Researcher: The target is an ASCH domain-containing protein from Devosia.

Target sequence: MLFRTKDLEAIFGGQCTLAFRRWKKPTVKPGGTVRTALGMVGIDSVEAIEPGEVTEDEARAAGYKDRAGVIAMFEAQQGTCYRIRLHPAGPDPREALREAEPDALELETLAVRLLKLDKAAPAPWTKQALQLIADHPGIVSTTLAESAGIERAEFKLNIRKLKALGLTISLEVGYRLSPRGEALLATL

Starting binder: SFAFTKAEFEALIQTLEQMNFYEAVATASGMMKAMERKGLDKSPGYRFVDDLQDQLLENPEDFGLDLQ

Predicted starting complex, target first:
Amino acid sequence: MLFRTKDLEAIFGGQCTLAFRRWKKPTVKPGGTVRTALGMVGIDSVEAIEPGEVTEDEARAAGYKDRAGVIAMFEAQQGTCYRIRLHPAGPDPREALREAEPDALELETLAVRLLKLDKAAPAPWTKQALQLIADHPGIVSTTLAESAGIERAEFKLNIRKLKALGLTISLEVGYRLSPRGEALLATL
Amino acid sequence: SFAFTKAEFEALIQTLEQMNFYEAVATASGMMKAMERKGLDKSPGYRFVDDLQDQLLENPEDFGLDLQ
Repeated sequence: MLFRTKDLEAIFGGQCTLAFRRWKKPTVKPGGTVRTALGMVGIDSVEAIEPGEVTEDEARAAGYKDRAGVIAMFEAQQGTCYRIRLHPAGPDPREALREAEPDALELETLAVRLLKLDKAAPAPWTKQALQLIADHPGIVSTTLAESAGIERAEFKLNIRKLKALGLTISLEVGYRLSPRGEALLATL
Repeated sequence: SFAFTKAEFEALIQTLEQMNFYEAVATASGMMKAMERKGLDKSPGYRFVDDLQDQLLENPEDFGLDLQ
């Protein structure tokens, strides 16, 4: 599930508790979570509705001026109309992982995971990506991708895989290594 | 300068939400490349597509993804 930054700010500020979508197939489930730049968004319900069920209060709780705005959005889309109830669900748990000092067993496990990532790719890339971020903290991904000789989207996908291991931190612009990522890179 | 209207934002969001991961990432990349060729890479529309791609990359499992 994707959000405008304005809607995320309203969700985490407590002003927004609903979303409306028209989907052929739902992309989120009750009890699921979505990782966002502001933290975790928890999904309480995904309810199929008729457009006429939308109230003015619900439209405002979803960041619309009025129900007419929600109905106009539904008319521009295809599929089933959904009302999604959601809430801010605390910080991204990967934040705590990034700060943890890895022991020798954990470093060995991480090294094996990097090897698997490299073998799944056309060429090894994981050490070079970690080194590039270490050497250029806060540098925009366009510049980093150019330095790596790959497409920007491919670079961003590669860094997402390292971020899932707690090795990198996304900044407002660019990236830096986490303490975990620094510790691992020092062993490579 | 290029910016999406609200209706265009909503349509793009819901279009990407219905794609699989690789299709969605590639669509966002193609849109950004098209805007780069027109010199629009500092526009609000470019930044919006880039932000959506970052959100996709953070939640691959939600799009029926096979990462490897």

Modeller: All structures and binding outcomes here are computed, not measured.

Researcher: Do the binder mutations E17K and F48L together push affinity up or down?

Modeller: Far down, in the prediction. E17 touches target M1, hydrogen-bonds to W23 and the L2 backbone, and pairs with R21, while binder F48 only grazes target R4. The mutant cannot be placed reliably. I suspect the charge reversal, but neither mutation is isolated.

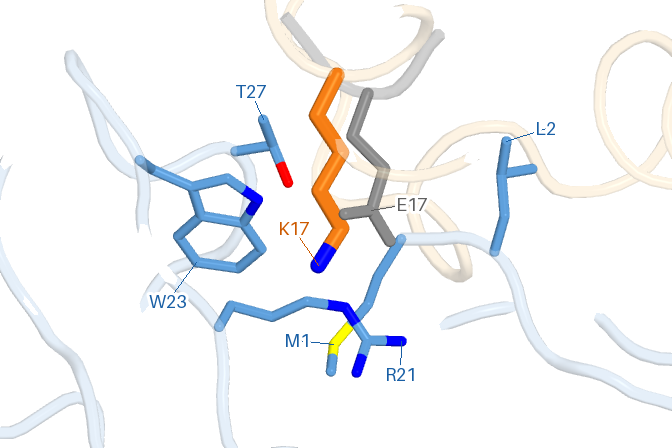
E17K overlaid on the earlier pose, with the old side chain gray, the new one orange, and target M1, L2, R21 and W23 blue. These views use one predicted model apiece and draw its polar contacts as dashes; a bond that most other predictions lack is treated as absent in the text.

Researcher: What would you anticipate from S29E?

Modeller: Better predicted binding, making this the current lead. Serine hardly reaches target A153, whereas glutamate forms a salt bridge with R152, which binder M32 and E36 now also contact. That probably outweighs the like charge of nearby target E151.

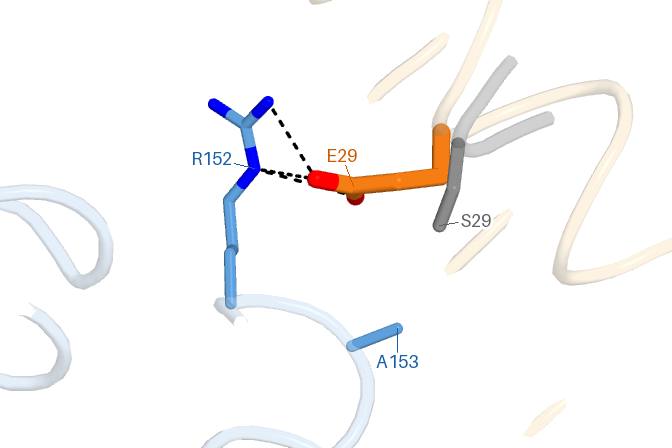
S29E beside target R152 and A153.

Researcher: Does combining I13Q and E58F hurt binding?

Modeller: Yes, it is predicted to. Q13 still touches target L2 and adds a backbone hydrogen bond. F58 rests against target K163 but gives up glutamate's salt bridges to R94 and K163. That is a plausible cost, though either mutation could be responsible.

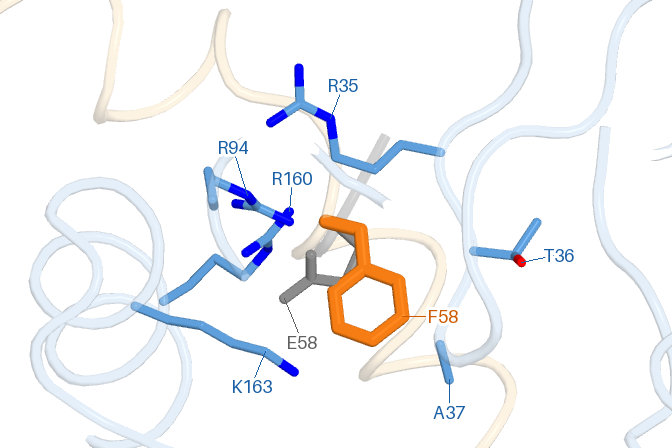
E58F among target R35, R94, R160 and K163.

Researcher: Which way does E17Y move affinity?

Modeller: Sharply down, as modelled. Glutamate's network with target M1, L2, R21 and W23 gives way to no dependable binding arrangement. This site may not accommodate a bulky, neutral ring.

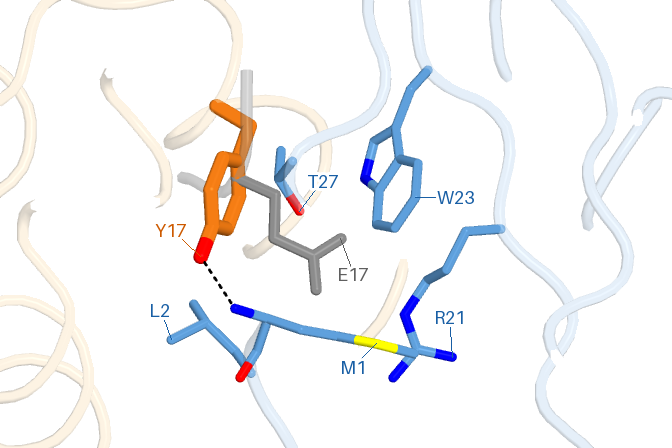
E17Y with target M1, L2, R21 and W23.

Researcher: What do you expect from E17K with E61Q?

Modeller: A large predicted decline. In the current lead, E17 pairs with target R21 and E61 with target R35; the mutant has no trustworthy placement. Both designs containing K17 fare badly, suggesting that positive charge is unwelcome there.

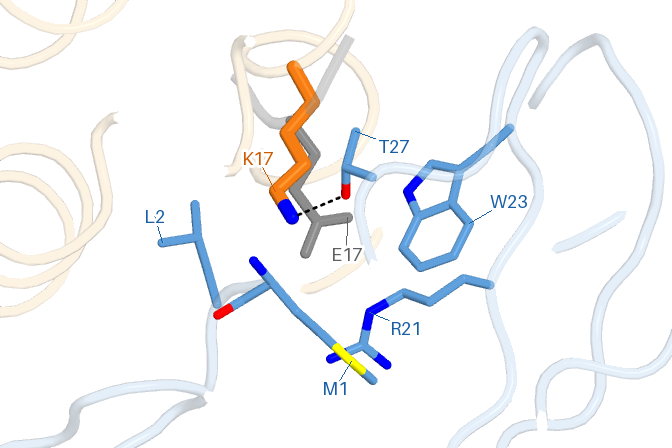
E17K near target M1, L2, R21 and W23.

Researcher: Does E61Q alone hurt?

Modeller: No, computed binding is essentially unchanged, and E61 stays. Glutamine loses the salt bridge to target R35 and finds no lasting partner. That bridge looks dispensable, which points to E17K in the previous pair.

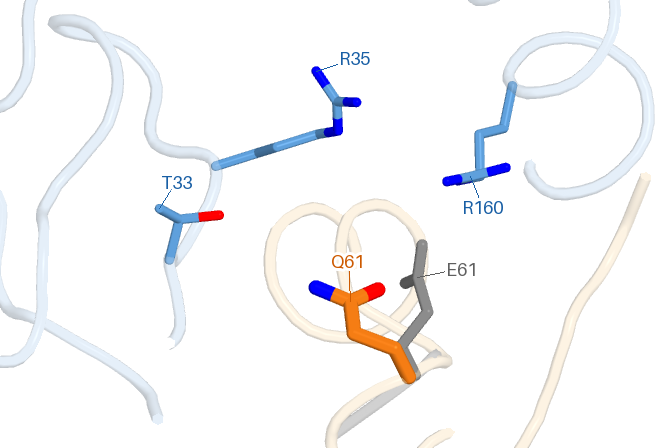
E61Q with target T33, R35 and R160.

Researcher: Would L56F plus N59H raise or lower affinity?

Modeller: Lower it greatly, by prediction. F56 still touches target L2, and H59 keeps the hydrogen bond to the target's R35 backbone but leaves V34. Binder L16, Q18 and E61 also lose contacts. The larger rings may disturb the fit, but I can't separate their effects.

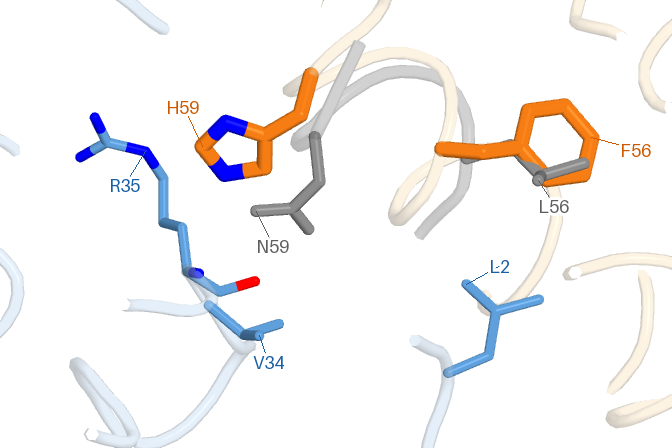
L56F and N59H beside target L2, V34 and R35.

Researcher: What outcome would L57I give?

Modeller: A predicted improvement, so it joins S29E in the current lead. Isoleucine keeps leucine's contacts with target K156 and L157 and its backbone hydrogen bond to R160, and now also nestles against R160. Its shape may better suit that arginine's hydrocarbon stretch.

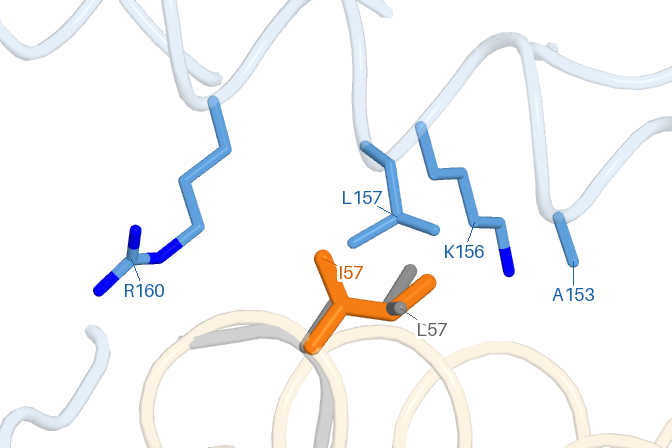
L57I among target A153, K156, L157 and R160.

Researcher: Is Q18D harmful?

Modeller: No, modelled binding is about level, and Q18 stays. Aspartate preserves the contact with target W23 and the hydrogen bond to the K24 backbone. It also leans against K24, without evident benefit.

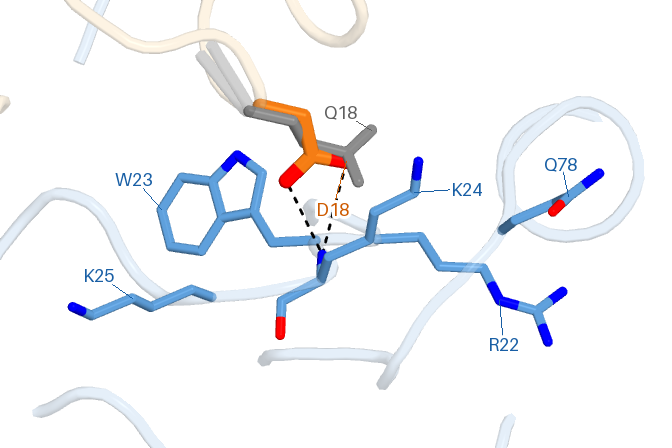
Q18D near target W23, K24 and K25.

Researcher: Does E10D send affinity up or down?

Modeller: Neither, the prediction suggests. The shorter acid no longer lies against target Y64 but still hydrogen-bonds to it and touches M73, which seems sufficient. The current lead keeps E10.

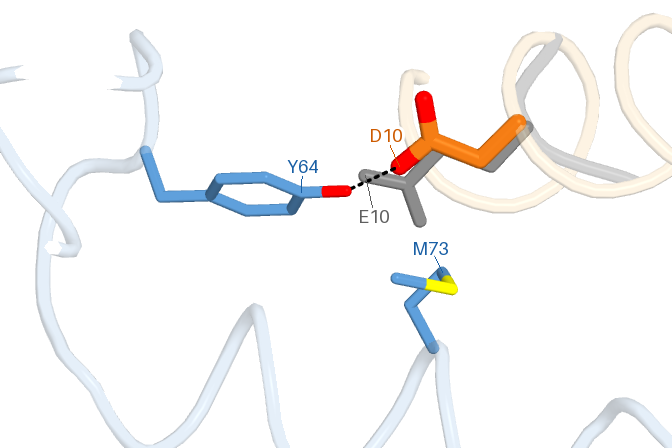
E10D beside target Y64 and M73.

Researcher: What would you anticipate for K6D?

Modeller: Essentially no predicted change, so K6 remains. Lysine's contact with target Y64 is exchanged for a salt bridge with R4, and the two may be of similar worth.

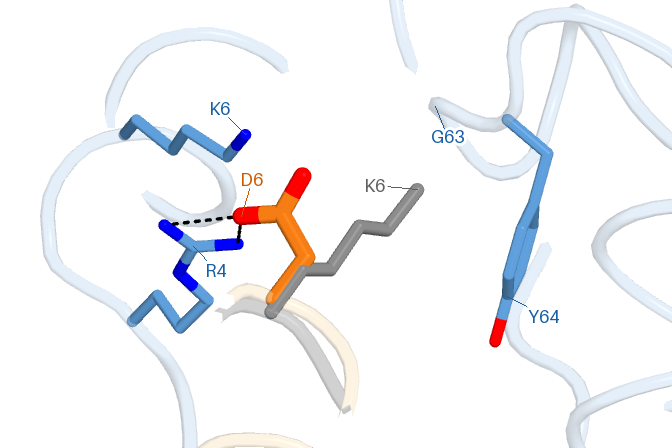
Binder K6D with target R4, G63 and Y64.

Researcher: Does I57M weaken binding?

Modeller: No, it is computed to be much the same, and I57 stays. Methionine loses the backbone hydrogen bond to target R160 but still touches K156, L157 and R160, and adds A153. Both residues lie against R160, possibly their shared advantage over leucine.

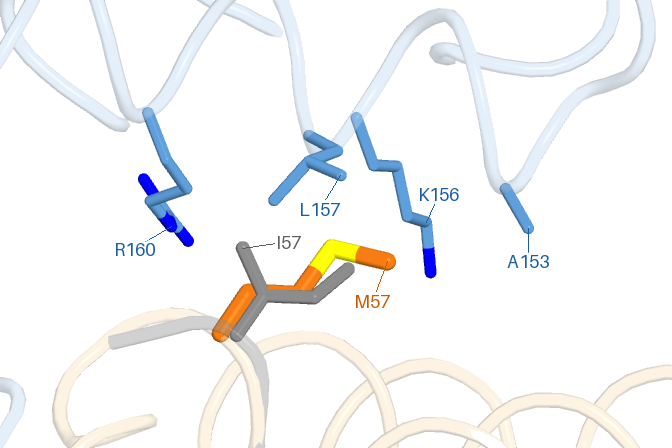
I57M among target A153, K156, L157 and R160.

Researcher: In which direction does R47W push affinity?

Modeller: Steeply down, as predicted. Arginine only brushes target E172 and V173, yet the tryptophan design has no reliable bound arrangement. Those faint contacts don't explain the loss.

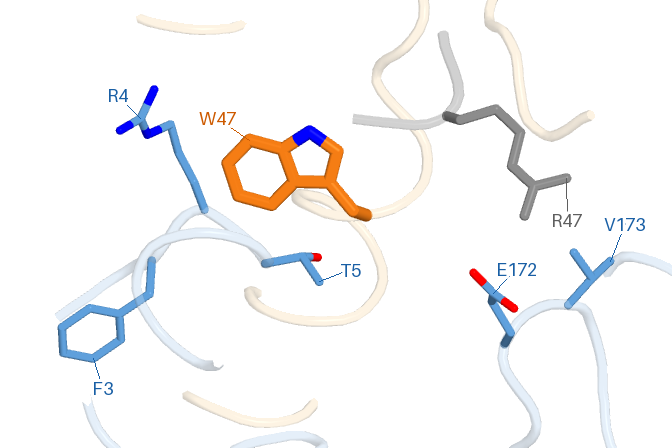
R47W overlaid on the earlier pose, with target F3, R4, T5, E172 and V173.

Researcher: What should I expect from L67F?

Modeller: About the same predicted binding, so L67 stays. This loop leucine skims target R160, and phenylalanine only skims L157, R160 and K161, apparently too lightly to matter.

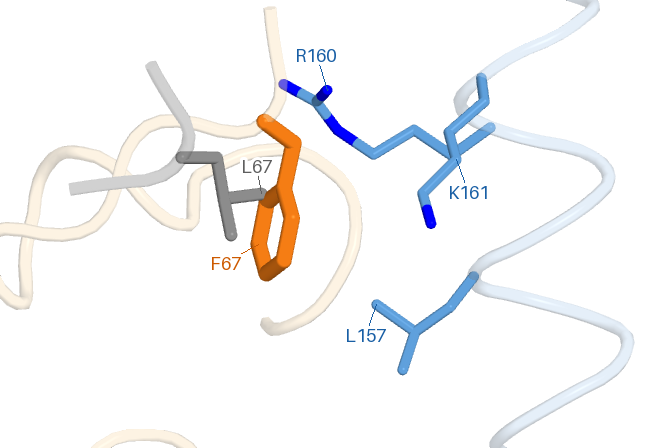
L67F near target L157, R160 and K161.

Researcher: Does Q55W hurt?

Modeller: Yes, predicted binding suffers badly. Glutamine, in the binder's third helix, lies against target L2 and hydrogen-bonds to the F3 backbone. With tryptophan, no convincing complex emerges, perhaps because the ring cannot fit so close to that backbone.

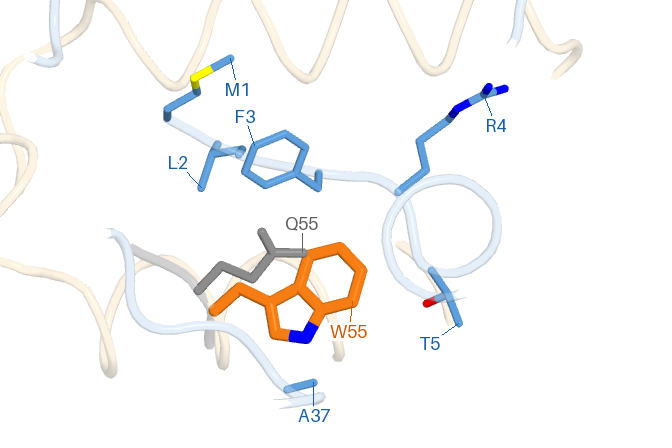
Q55W beside target M1, L2, F3 and R4.

Researcher: Do F9K and D54N together move affinity up or down?

Modeller: Up, in the prediction, and both enter the current lead. K9 touches target R4 as phenylalanine does, while N54 replaces a salt bridge to target K156 with a hydrogen bond. Binder K6, E10 and F48 lose some packing. The contacts don't explain the gain, and neither mutation can be credited alone.

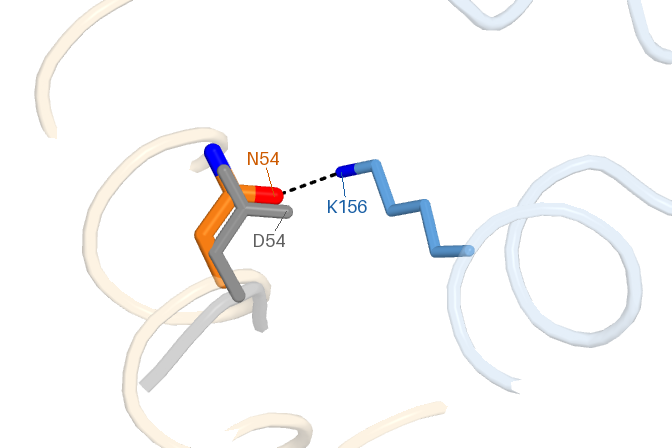
D54N beside target K156.

Researcher: What would Q18N do?

Modeller: Leave modelled binding essentially unchanged, so Q18 stays. Asparagine still touches target W23, with hydrogen bonds to the backbone of R22 and K24 instead of K24 and K25. Several polar side chains seem to serve here.

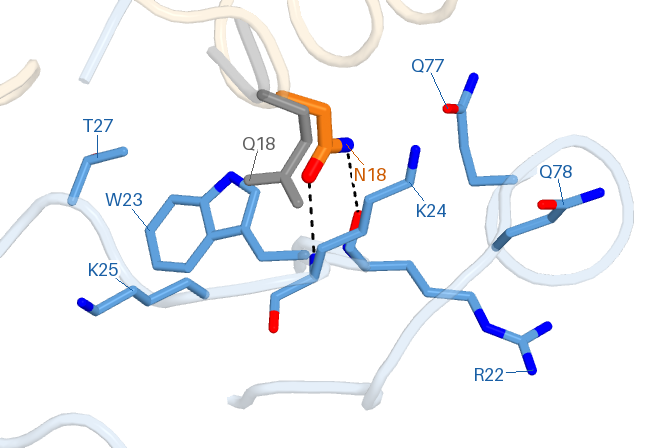
Q18N with target R22, W23, K24 and K25.

Researcher: Does E17D harm binding?

Modeller: No, predicted binding holds about steady, and E17 stays. Aspartate loses the links to target R21 and W23, but keeps M1, L2 and the L2 backbone hydrogen bond, and adds T27. An acid near that backbone may therefore matter more than the salt bridge.

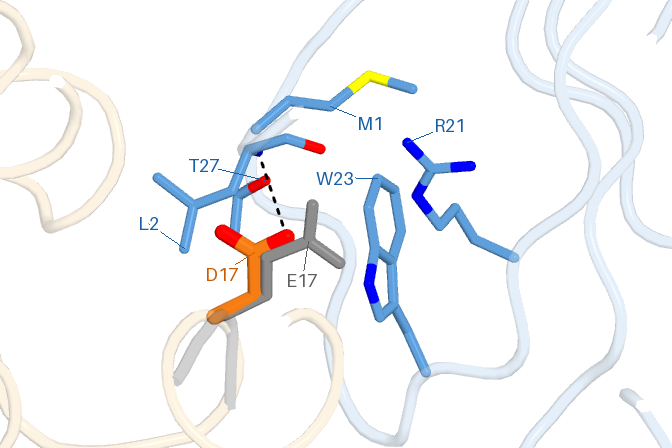
E17D among target M1, L2, R21, W23 and T27.

Researcher: Which design comes out best overall?

Modeller: The one carrying F9K, S29E, D54N and L57I. It is predicted to bind far better than the start, with a confidently modelled interface.

Its sequence: SFAFTKAEKEALIQTLEQMNFYEAVATAEGMMKAMERKGLDKSPGYRFVDDLQNQLIENPEDFGLDLQ

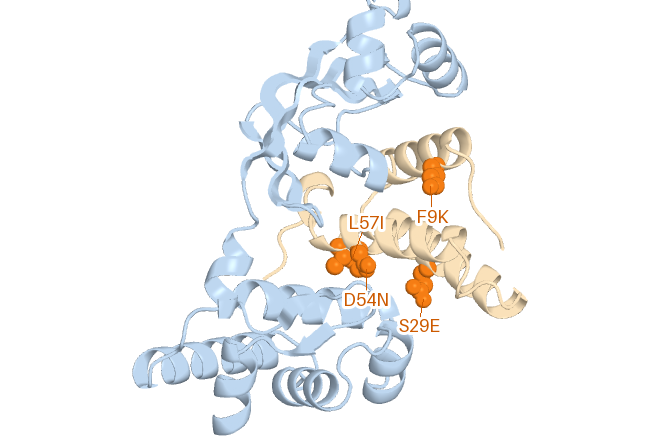
The whole final complex, with the target pale blue, the binder pale orange and the side chains that differ from the start as orange spheres.

Researcher: What does this target want from a binder?

Modeller: The predictions favor an acid, long or short, at binder position 17 and glutamine at 55, hydrogen-bonding to the target backbone at L2 and F3. Nonpolar binder residues I13, L16, L52 and L56 surround target L2. Along the target's basic helix, they favor glutamate at binder position 29, facing target R152, and isoleucine or methionine at 57, against target K156, L157 and R160. Binder E58 adds salt bridges to target R94 and K163.

Binder positions 6, 10, 18, 61 and 67 tolerate the mutations tried. The predictions argue against tyrosine or, probably, lysine at 17, and tryptophan at 47 or 55. They also disfavor L56F with N59H and I13Q with E58F, though that evidence applies only to the pairs.